Scientist: The target is an ACT domain-containing protein from Burkholderiales: APERVLQTTWSADVLGGRGASVYPVDLMIEATDRQGLLRDISEVFAREKINVVGVKTQSRRTAAFMQFTVEVSNSAQVQRACTLLGEVSGVVRAGRKA

The starting antibody Fv, with heavy (HC) and light (LC) chains each numbered sequentially, is: VH: EVKLHQSGAELVNPGASVKISCKAPGYTKGGRWFEWVKQRPGHGLEWIGEIDAELGVTNYNEKFKDKATFTADTSSNTAYMQLSSLTSDDSAVYYCAKGQWEYWGQGTTVTVSS VL: DIELTQSPSSMYASLGERVTITCKASQDLIFLLNWFQQKPGKSPKTLIYHANNLKDGVPSRFSGSGSGQDYSLIISSLEFEDMGIYYCLQFLQKPTTFGGGTKLELK

The two are predicted to dock like this:
């Protein structure tokens, strides 16, 4: 559950407020391609303070398929990011890569 | 024209600590995160780190993790940065920023005397 | 850390001239780059956010362009009040990093 992962994240934070351990996660985004789509998606990661360390994009006709490799501290952060990505105009689906 | 208000200039002795404040107008203006930046000649601009003023979550530049400590007061929409064990290398102008870098404070000059 | 290289480091330009300042990143920023101006003794003032969005209240002679690793700030017709130092910054990855600045002086 996200709450248990948040507890783990607190444990992973070194006491005294220093940075927590992060690990890479691949997120897949399927969207209707449009001008400004990539910028709007990247803004979600910036707002959530999630480092983006890789991006691969492919467009087919009117669809865009994107893989973002991001650094996260816990699964709750991933779920929140995917929820926010799903709210971006044109995004059909956003989730962790299986 | 929106500006963050920082505390005034500091003249301090080596080895002391100083606490700089940064107050944002309005609760929701520029989001929850405050950014801190150091500027001095010859070293350009350096990101110190950031704090989520609502949740207290912090991210520090590794270079400054043993130098700076962030706190915040949500009710006054004010962030604080404490600089410890001051040396001459800490003499600089310090800025805060918000809103994904859209809004900046006026700067706080810290001078560490000999 | 993502390195930002601004060019030129300084320049002279005449009133009415078109000025272009560049910022090259060590990796794709996916538009997470801002431009700001700083005049001596003054606070930074953001001009362009997310690569090409003009901040409210900034004169329309300012614009931003670019994508990937290459971004530009353009002043279409230089005014006297535009003298100062211009910086780019990226916030794709922590630590946030800054360009070295471009000092713009009147010829």
């Amino acid at each position: 559950a996200p709450e248990r992962v948040l507890q783990t994240t607190w444990s992973a934070d070194v006491l005294g407020g220093r940075g927590a351990s992060v690990y890479p996660v691949d997120l897949m985004i399927e969207a209707t391609d449009r001008q400004g789509l990539l910028r709007d998606i990247s803004e979600v990661f910036a707002r959530e303070k999630i480092n983006v360390v890789g991006v691969k994009t492919q467009s087919r006709r009117t669809a865009a398929f994107m893989q973002f490799t991001v650094e996260v501290s816990n699964s709750a952060q991933v779920q929140r990011a995917c929820t926010l990505l799903g709210e971006v105009s044109g995004v059909v689906r956003a989730g962790r890569k299986a | 024209e929106v500006k963050l208000h920082q505390s005034g200039a500091e003249l301090v002795n080596p080895g002391a600590s100083v606490k700089i404040s940064c107050k944002a107008p309005g609760y929701t203006k520029g989001g929850r995160w405050f950014e801190w930046v150091k500027q001095r000649p010859g070293h350009g601009l350096e990101w110190i780190g950031e704090i989520d003023a609502e949740l207290g979550v912090t991210n520090y530049n590794e270079k400054f993790k043993d130098k700076a400590t962030f706190t915040a007061d949500t009710s006054s929409n004010t962030a604080y940065m404490q600089l410890s064990s001051l040396t001459s290398d800490d003499s600089a102008v310090y800025y805060c920023a918000k809103g994904q870098w859209e809004y900046w404070g006026q700067g706080t000059t810290v001078t560490v005397s000999s | 850390d993502i390195e930002l290289t601004q060019s030129p480091s300084s320049m002279y330009a005449s009133l009415g001239e078109r000025v272009t300042i560049t910022c090259k990143a060590s990796q794709d920023l996916i538009f997470l780059l801002n431009w700001f101006q700083q005049k001596p003794g003054k606070s930074p003032k953001t001009l362009i956010y997310h690569a090409n969005n003009l901040k409210d209240g900034v004169p329309s002679r300012f614009s931003g362009s670019g994508s990937g690793q290459d971004y530009s700030l353009i002043i279409s017709s230089l005014e006297f009040e535009d003298m100062g130092i211009y910086y780019c910054l990226q916030f794709l990855q922590k630590p946030t990093t800054f360009g070295g600045g471009t000092k713009l002086e009147l010829k």

Colleague: All the structures and outcomes here are computed predictions, with no experimental check.

Scientist: The first candidate combines HC E35D in CDR-H1 with LC L32Y in CDR-L1. The glutamate forms a salt bridge with target K49, and the leucine rests against target S42 and A46. How would engagement change?

Colleague: It is predicted to weaken greatly, so the starting design remains our reference. No reliable binding arrangement emerges. The shorter aspartate may not reach the lysine, or tyrosine may crowd the target helix, but this pair cannot separate those effects.

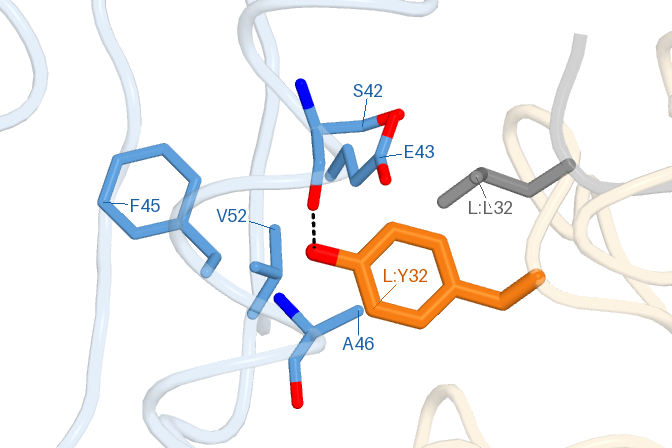
LC L32Y near target S42, E43 and A46, with the old side chain gray, the new one orange and target residues blue. Here and below, any dashes link polar atoms that lie close in one sampled model; the text goes by what most predictions agree on, which may be fewer bonds.

Scientist: LC I30M changes a CDR-L1 residue touching target L38 and S42, while LC L92G changes a CDR-L3 residue touching target V52. Is binding up, down or flat?

Colleague: Far down in the prediction, so the reference stands. Methionine keeps a backbone hydrogen bond to target S42 and meets V52, while glycine only grazes target I50, N51 and V52. The binder shifts, and LC K94 loses a hydrogen bond to target N51. Glycine may loosen the loop, though methionine could also contribute.

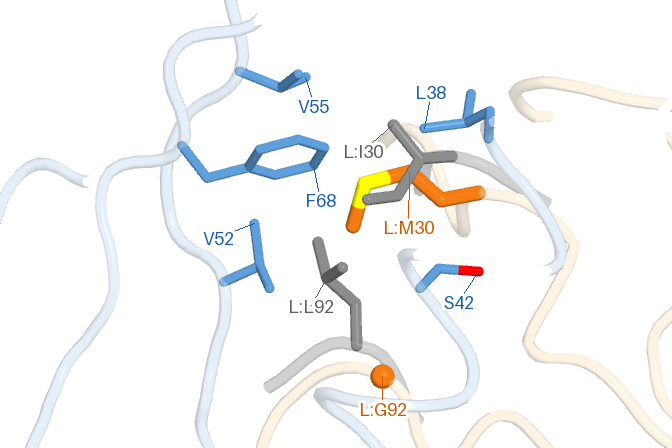
LC I30M and LC L92G with target L38, S42, V52 and V55.

Scientist: LC Q27 in CDR-L1 only brushes target V52. What is the expected effect of LC Q27V?

Colleague: It is expected to enhance binding, and this candidate becomes the reference. The binder shifts, but valine makes no lasting contact with the target, so the contacts do not explain the gain.

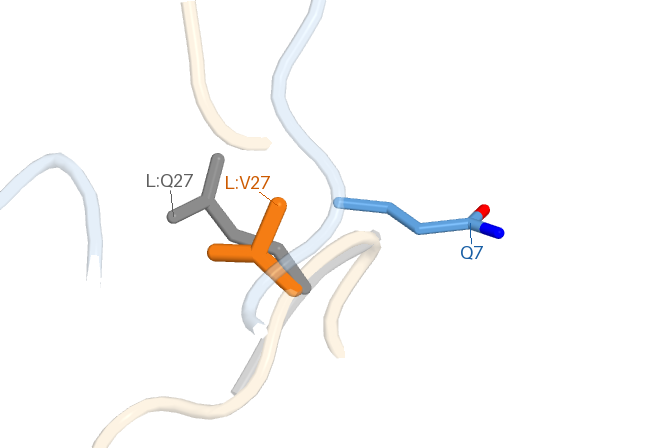
LC Q27V with target Q7, the old binder overlaid on the new pose.

Scientist: HC E35L puts leucine in place of the glutamate paired with target K49. How would that change engagement?

Colleague: Predicted engagement weakens sharply, and we keep the reference. The binder has no dependable placement. Leucine cannot balance the lysine's positive charge, which probably accounts for the loss.

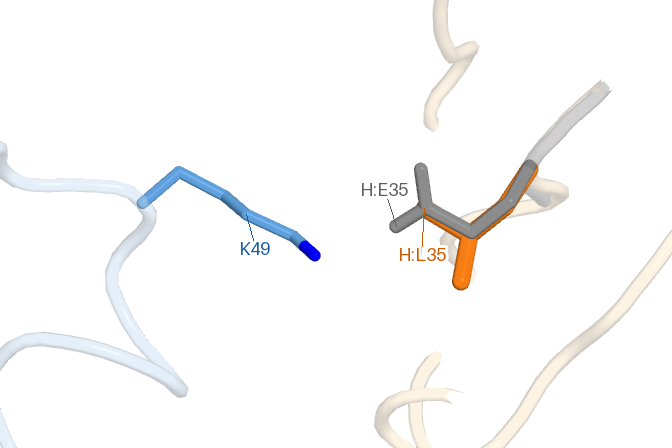
HC E35L with target K49, overlaid on the earlier design's pose.

Scientist: HC W33 in CDR-H1 lies against target K49. Up, down or flat after HC W33Y?

Colleague: Predicted binding is far down, so the edit is dropped. The complex is too uncertain to assign contacts. Tyrosine is still aromatic, but its smaller ring may support the lysine's long hydrocarbon stem less well.

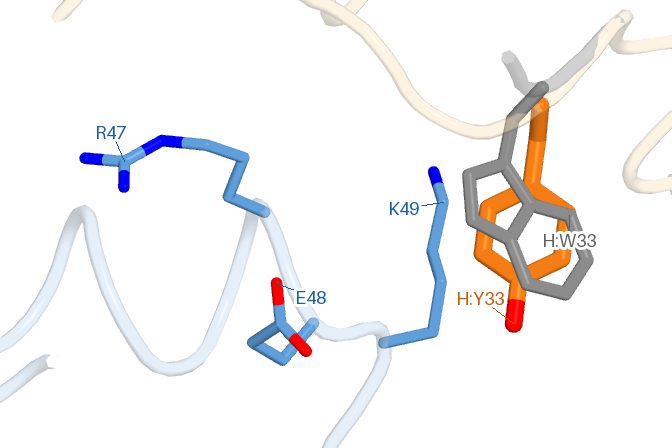
HC W33Y with target R47, E48 and K49, overlaid on the earlier pose.

Scientist: What should we expect from HC E35V, again replacing a salt-bridge partner of target K49?

Colleague: It is expected to diminish binding greatly, and the reference holds. No clear docking arrangement appears. Valine is short and nonpolar, so it presumably offers neither the reach nor the charge that suits this lysine.

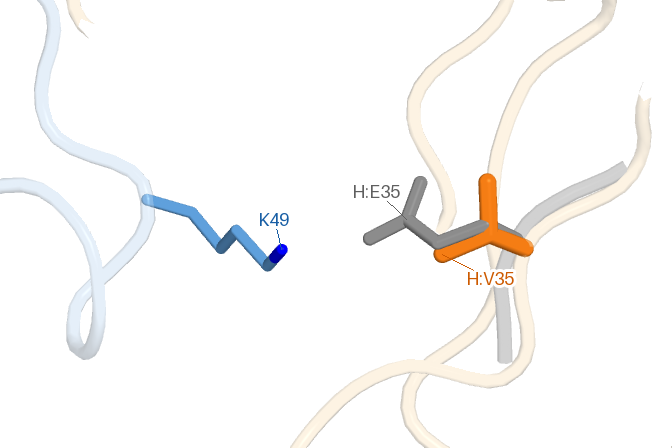
HC E35V with target K49, overlaid on the earlier pose.

Scientist: Take HC W33N with LC K94P in CDR-L3. The tryptophan touches target K49, while LC K94 hydrogen-bonds to that residue's backbone and to target N51. How would engagement respond?

Colleague: Modelled engagement is much weaker, and neither edit is kept. The binder's placement is unresolved. Asparagine lacks the broad ring, and proline has neither lysine's amino group nor a backbone NH to donate a hydrogen bond. Either change could be responsible.

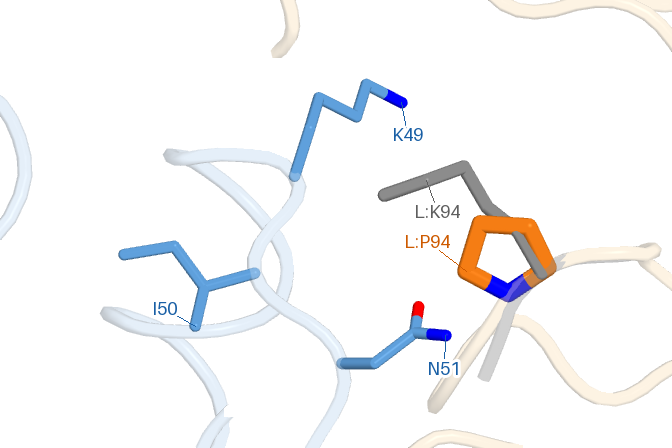
LC K94P with target K49, I50 and N51, overlaid on the earlier pose.

Scientist: In CDR-L1, LC F31 leans on target R39, and LC L32 on target S42 and A46. Up, down or flat with LC F31T plus LC L32P?

Colleague: Steeply down, by prediction, leaving the reference in place. There is no trustworthy pose to inspect. Threonine offers less packing surface and proline may distort the loop, so either could spoil the fit along the helix.

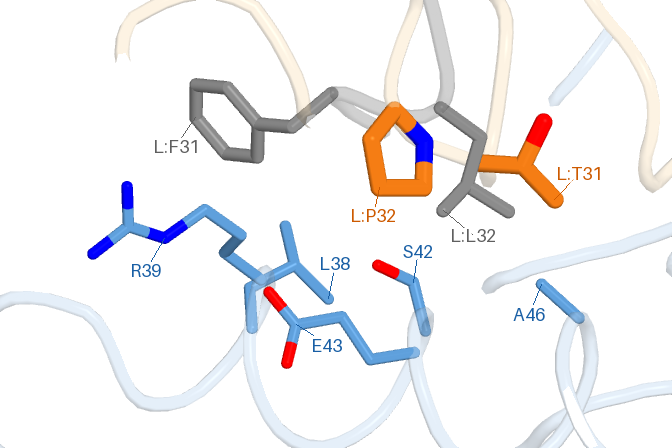
LC F31T and LC L32P with target L38, R39, S42 and A46, overlaid on the earlier pose.

Scientist: HC E35Q swaps the acid facing target K49 for an amide. What is the expected effect?

Colleague: Binding is expected to diminish greatly, so the reference stays. Again the binder cannot be placed reliably. Glutamine preserves glutamate's approximate size and can still hydrogen-bond, which suggests that the negative charge itself matters here.

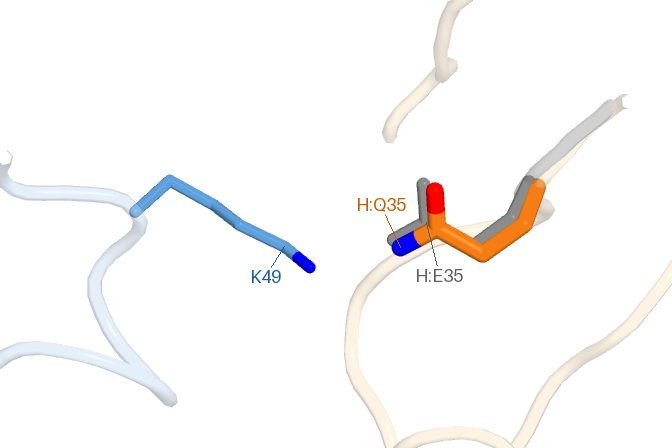
HC E35Q with target K49, overlaid on the earlier pose.

Scientist: HC G31 in CDR-H1 has no consistent target contact, and LC F91 in CDR-L3 sits against target A46. How would HC G31Y with LC F91Y change engagement?

Colleague: They strengthen predicted engagement, and both join LC Q27V in the reference. HC Y31 hydrogen-bonds to target K49, while LC Y91 stays against target A46. The binder shifts, bringing HC Y60 against target R18 and giving LC H50 hydrogen bonds to target S42 and the R39 backbone. These added contacts may explain the gain, but neither edit can take sole credit.

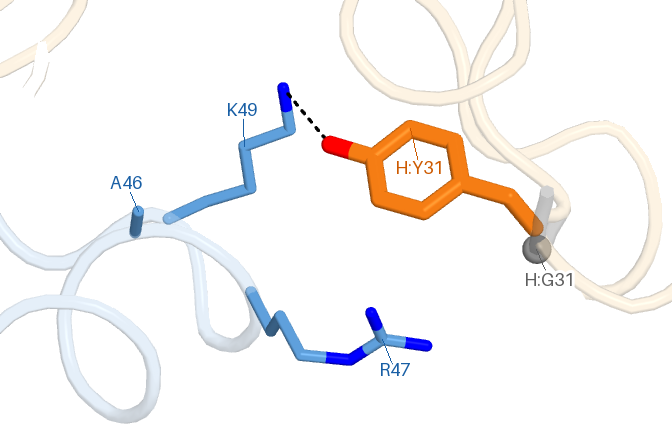
HC G31Y with target A46, R47 and K49, the old binder overlaid on the new pose.

Scientist: Now LC L32Y comes alone, replacing the leucine against target S42 and A46. Up, down or flat?

Colleague: Computed binding is far down, so leucine stays. No convincing complex forms. Those small target side chains probably let the helix approach closely, leaving room for leucine but too little for tyrosine.

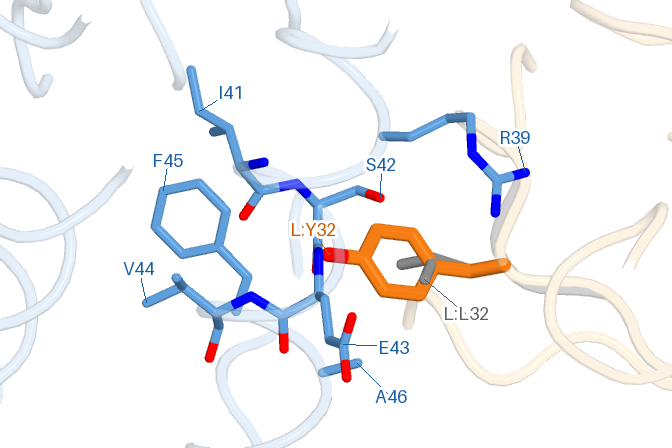
LC L32Y with target S42, E43, F45 and A46, overlaid on the earlier pose.

Scientist: HC E50 in CDR-H2 presses against target K49 and forms a salt bridge with it. What should HC E50T do?

Colleague: It is expected to diminish binding severely, and the reference is unchanged. The pose becomes uncertain. Threonine is shorter and neutral, so lost packing, lost charge or both could be the cause.

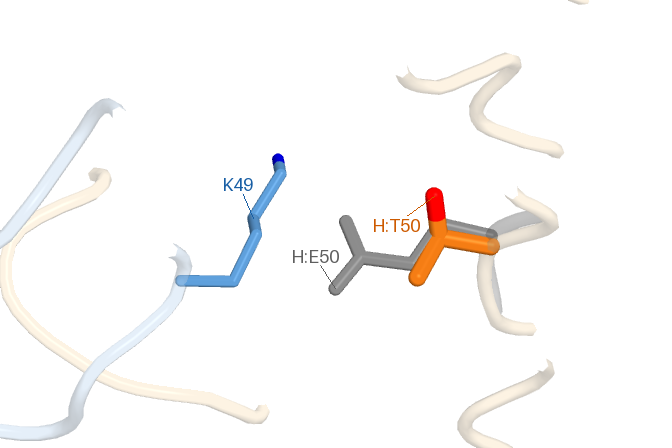
HC E50T with target K49, overlaid on the earlier pose.

Scientist: This candidate pairs HC W33Y with LC F31Y. The tryptophan contacts target K49, and the phenylalanine covers target L38 and R39. How would engagement change?

Colleague: It weakens in the prediction, so neither edit carries forward. Both tyrosines keep those contacts, and HC Q100 now rests on target R47. However, HC Y31 loses its hydrogen bond to target K49, and HC Y60 leaves target R18. The new rings may disturb the surrounding fit, though their separate roles are unclear.

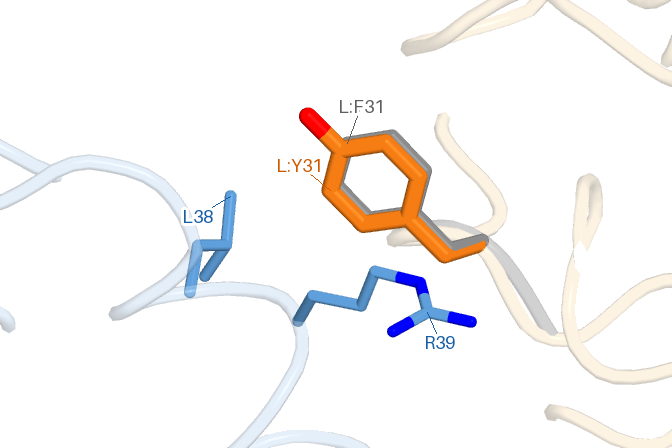
LC F31Y with target L38 and R39.

Scientist: HC W33N comes with LC Y91F, changing the rings against target K49 and A46, respectively. Up, down or flat?

Colleague: Far down, as modelled, and we retain the reference. The binder adopts a different pose, with HC N33 hydrogen-bonding to target E87 and LC F91 touching target L84. Since phenylalanine suited the original site in the starting design, losing tryptophan seems the likelier cause, but that edit is not isolated.

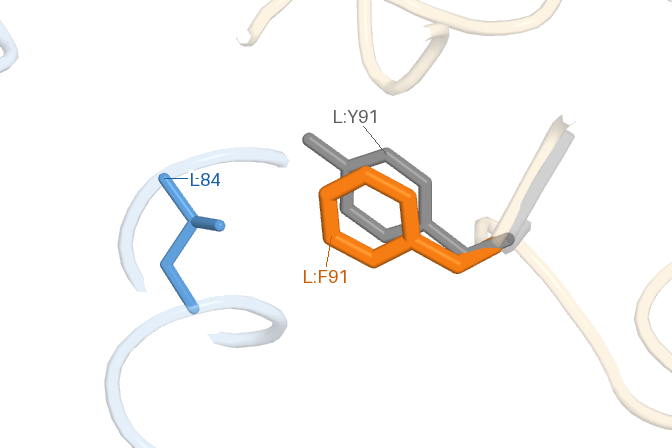
LC Y91F with target L84, the old binder overlaid on the new pose.

Scientist: HC Q100 in CDR-H3 makes only glancing contact with target A46 and R47. What is the expected effect of HC Q100I?

Colleague: It is expected to enhance binding, making this the reference. Isoleucine nestles against both residues, probably suiting alanine's methyl group and arginine's hydrocarbon stem. HC E102 gains a salt bridge with target R47, and HC G99 a backbone hydrogen bond to target K49. There are apparent costs: that lysine loses its hydrogen bond with HC Y31 and its salt bridge with HC E50, and HC R32 approaches the similarly charged target R80.

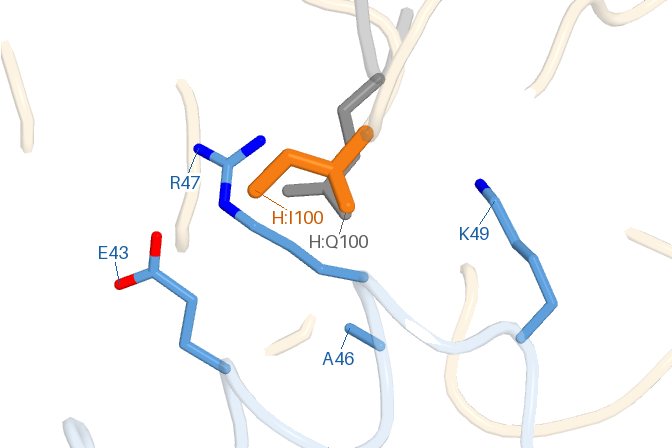
HC Q100I with target E43, A46, R47 and K49.

Scientist: Which design is best overall?

Colleague: The one carrying LC Q27V, LC F91Y, HC G31Y and HC Q100I. Its predicted binding is far better than at the start, and its interface is modelled with confidence: VH: EVKLHQSGAELVNPGASVKISCKAPGYTKGYRWFEWVKQRPGHGLEWIGEIDAELGVTNYNEKFKDKATFTADTSSNTAYMQLSSLTSDDSAVYYCAKGIWEYWGQGTTVTVSS VL: DIELTQSPSSMYASLGERVTITCKASVDLIFLLNWFQQKPGKSPKTLIYHANNLKDGVPSRFSGSGSGQDYSLIISSLEFEDMGIYYCLQYLQKPTTFGGGTKLELK

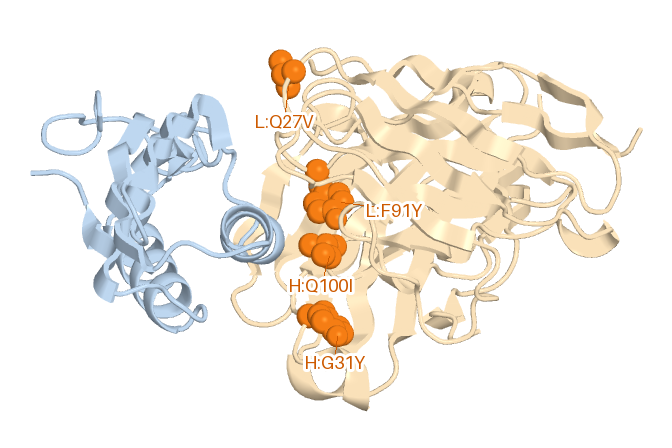
The final complex, with the target pale blue, the binder pale orange and side chains that differ from the start as orange spheres.

Scientist: So what does this target want from a binder?

Colleague: The predictions favor surrounding target K49 with a negative charge at HC 35, a broad tryptophan ring at HC 33 and glutamate at HC 50, whose packing persists even without its salt bridge. Around target A46 and R47, they favor hydrophobic isoleucine at HC 100 with the acidic HC E102 nearby. Tyrosines at HC 31 and LC 91 are supported as a pair, and valine at LC 27 helps for unclear reasons.

Along the target helix from L38 to A46, they favor nonpolar packing from LC I30, F31 and L32, with hydrogen bonds from LC H50, N52 and N53 to target R39. LC L92, Q93 and K94 add packing and hydrogen bonds along target K49 to V52.

They argue against neutral residues at HC 35, smaller ones at HC 33, threonine at HC 50 and tyrosine at LC 32. Proline at LC 32 or 94 and glycine at LC 92 also look risky, though each appears only alongside another edit.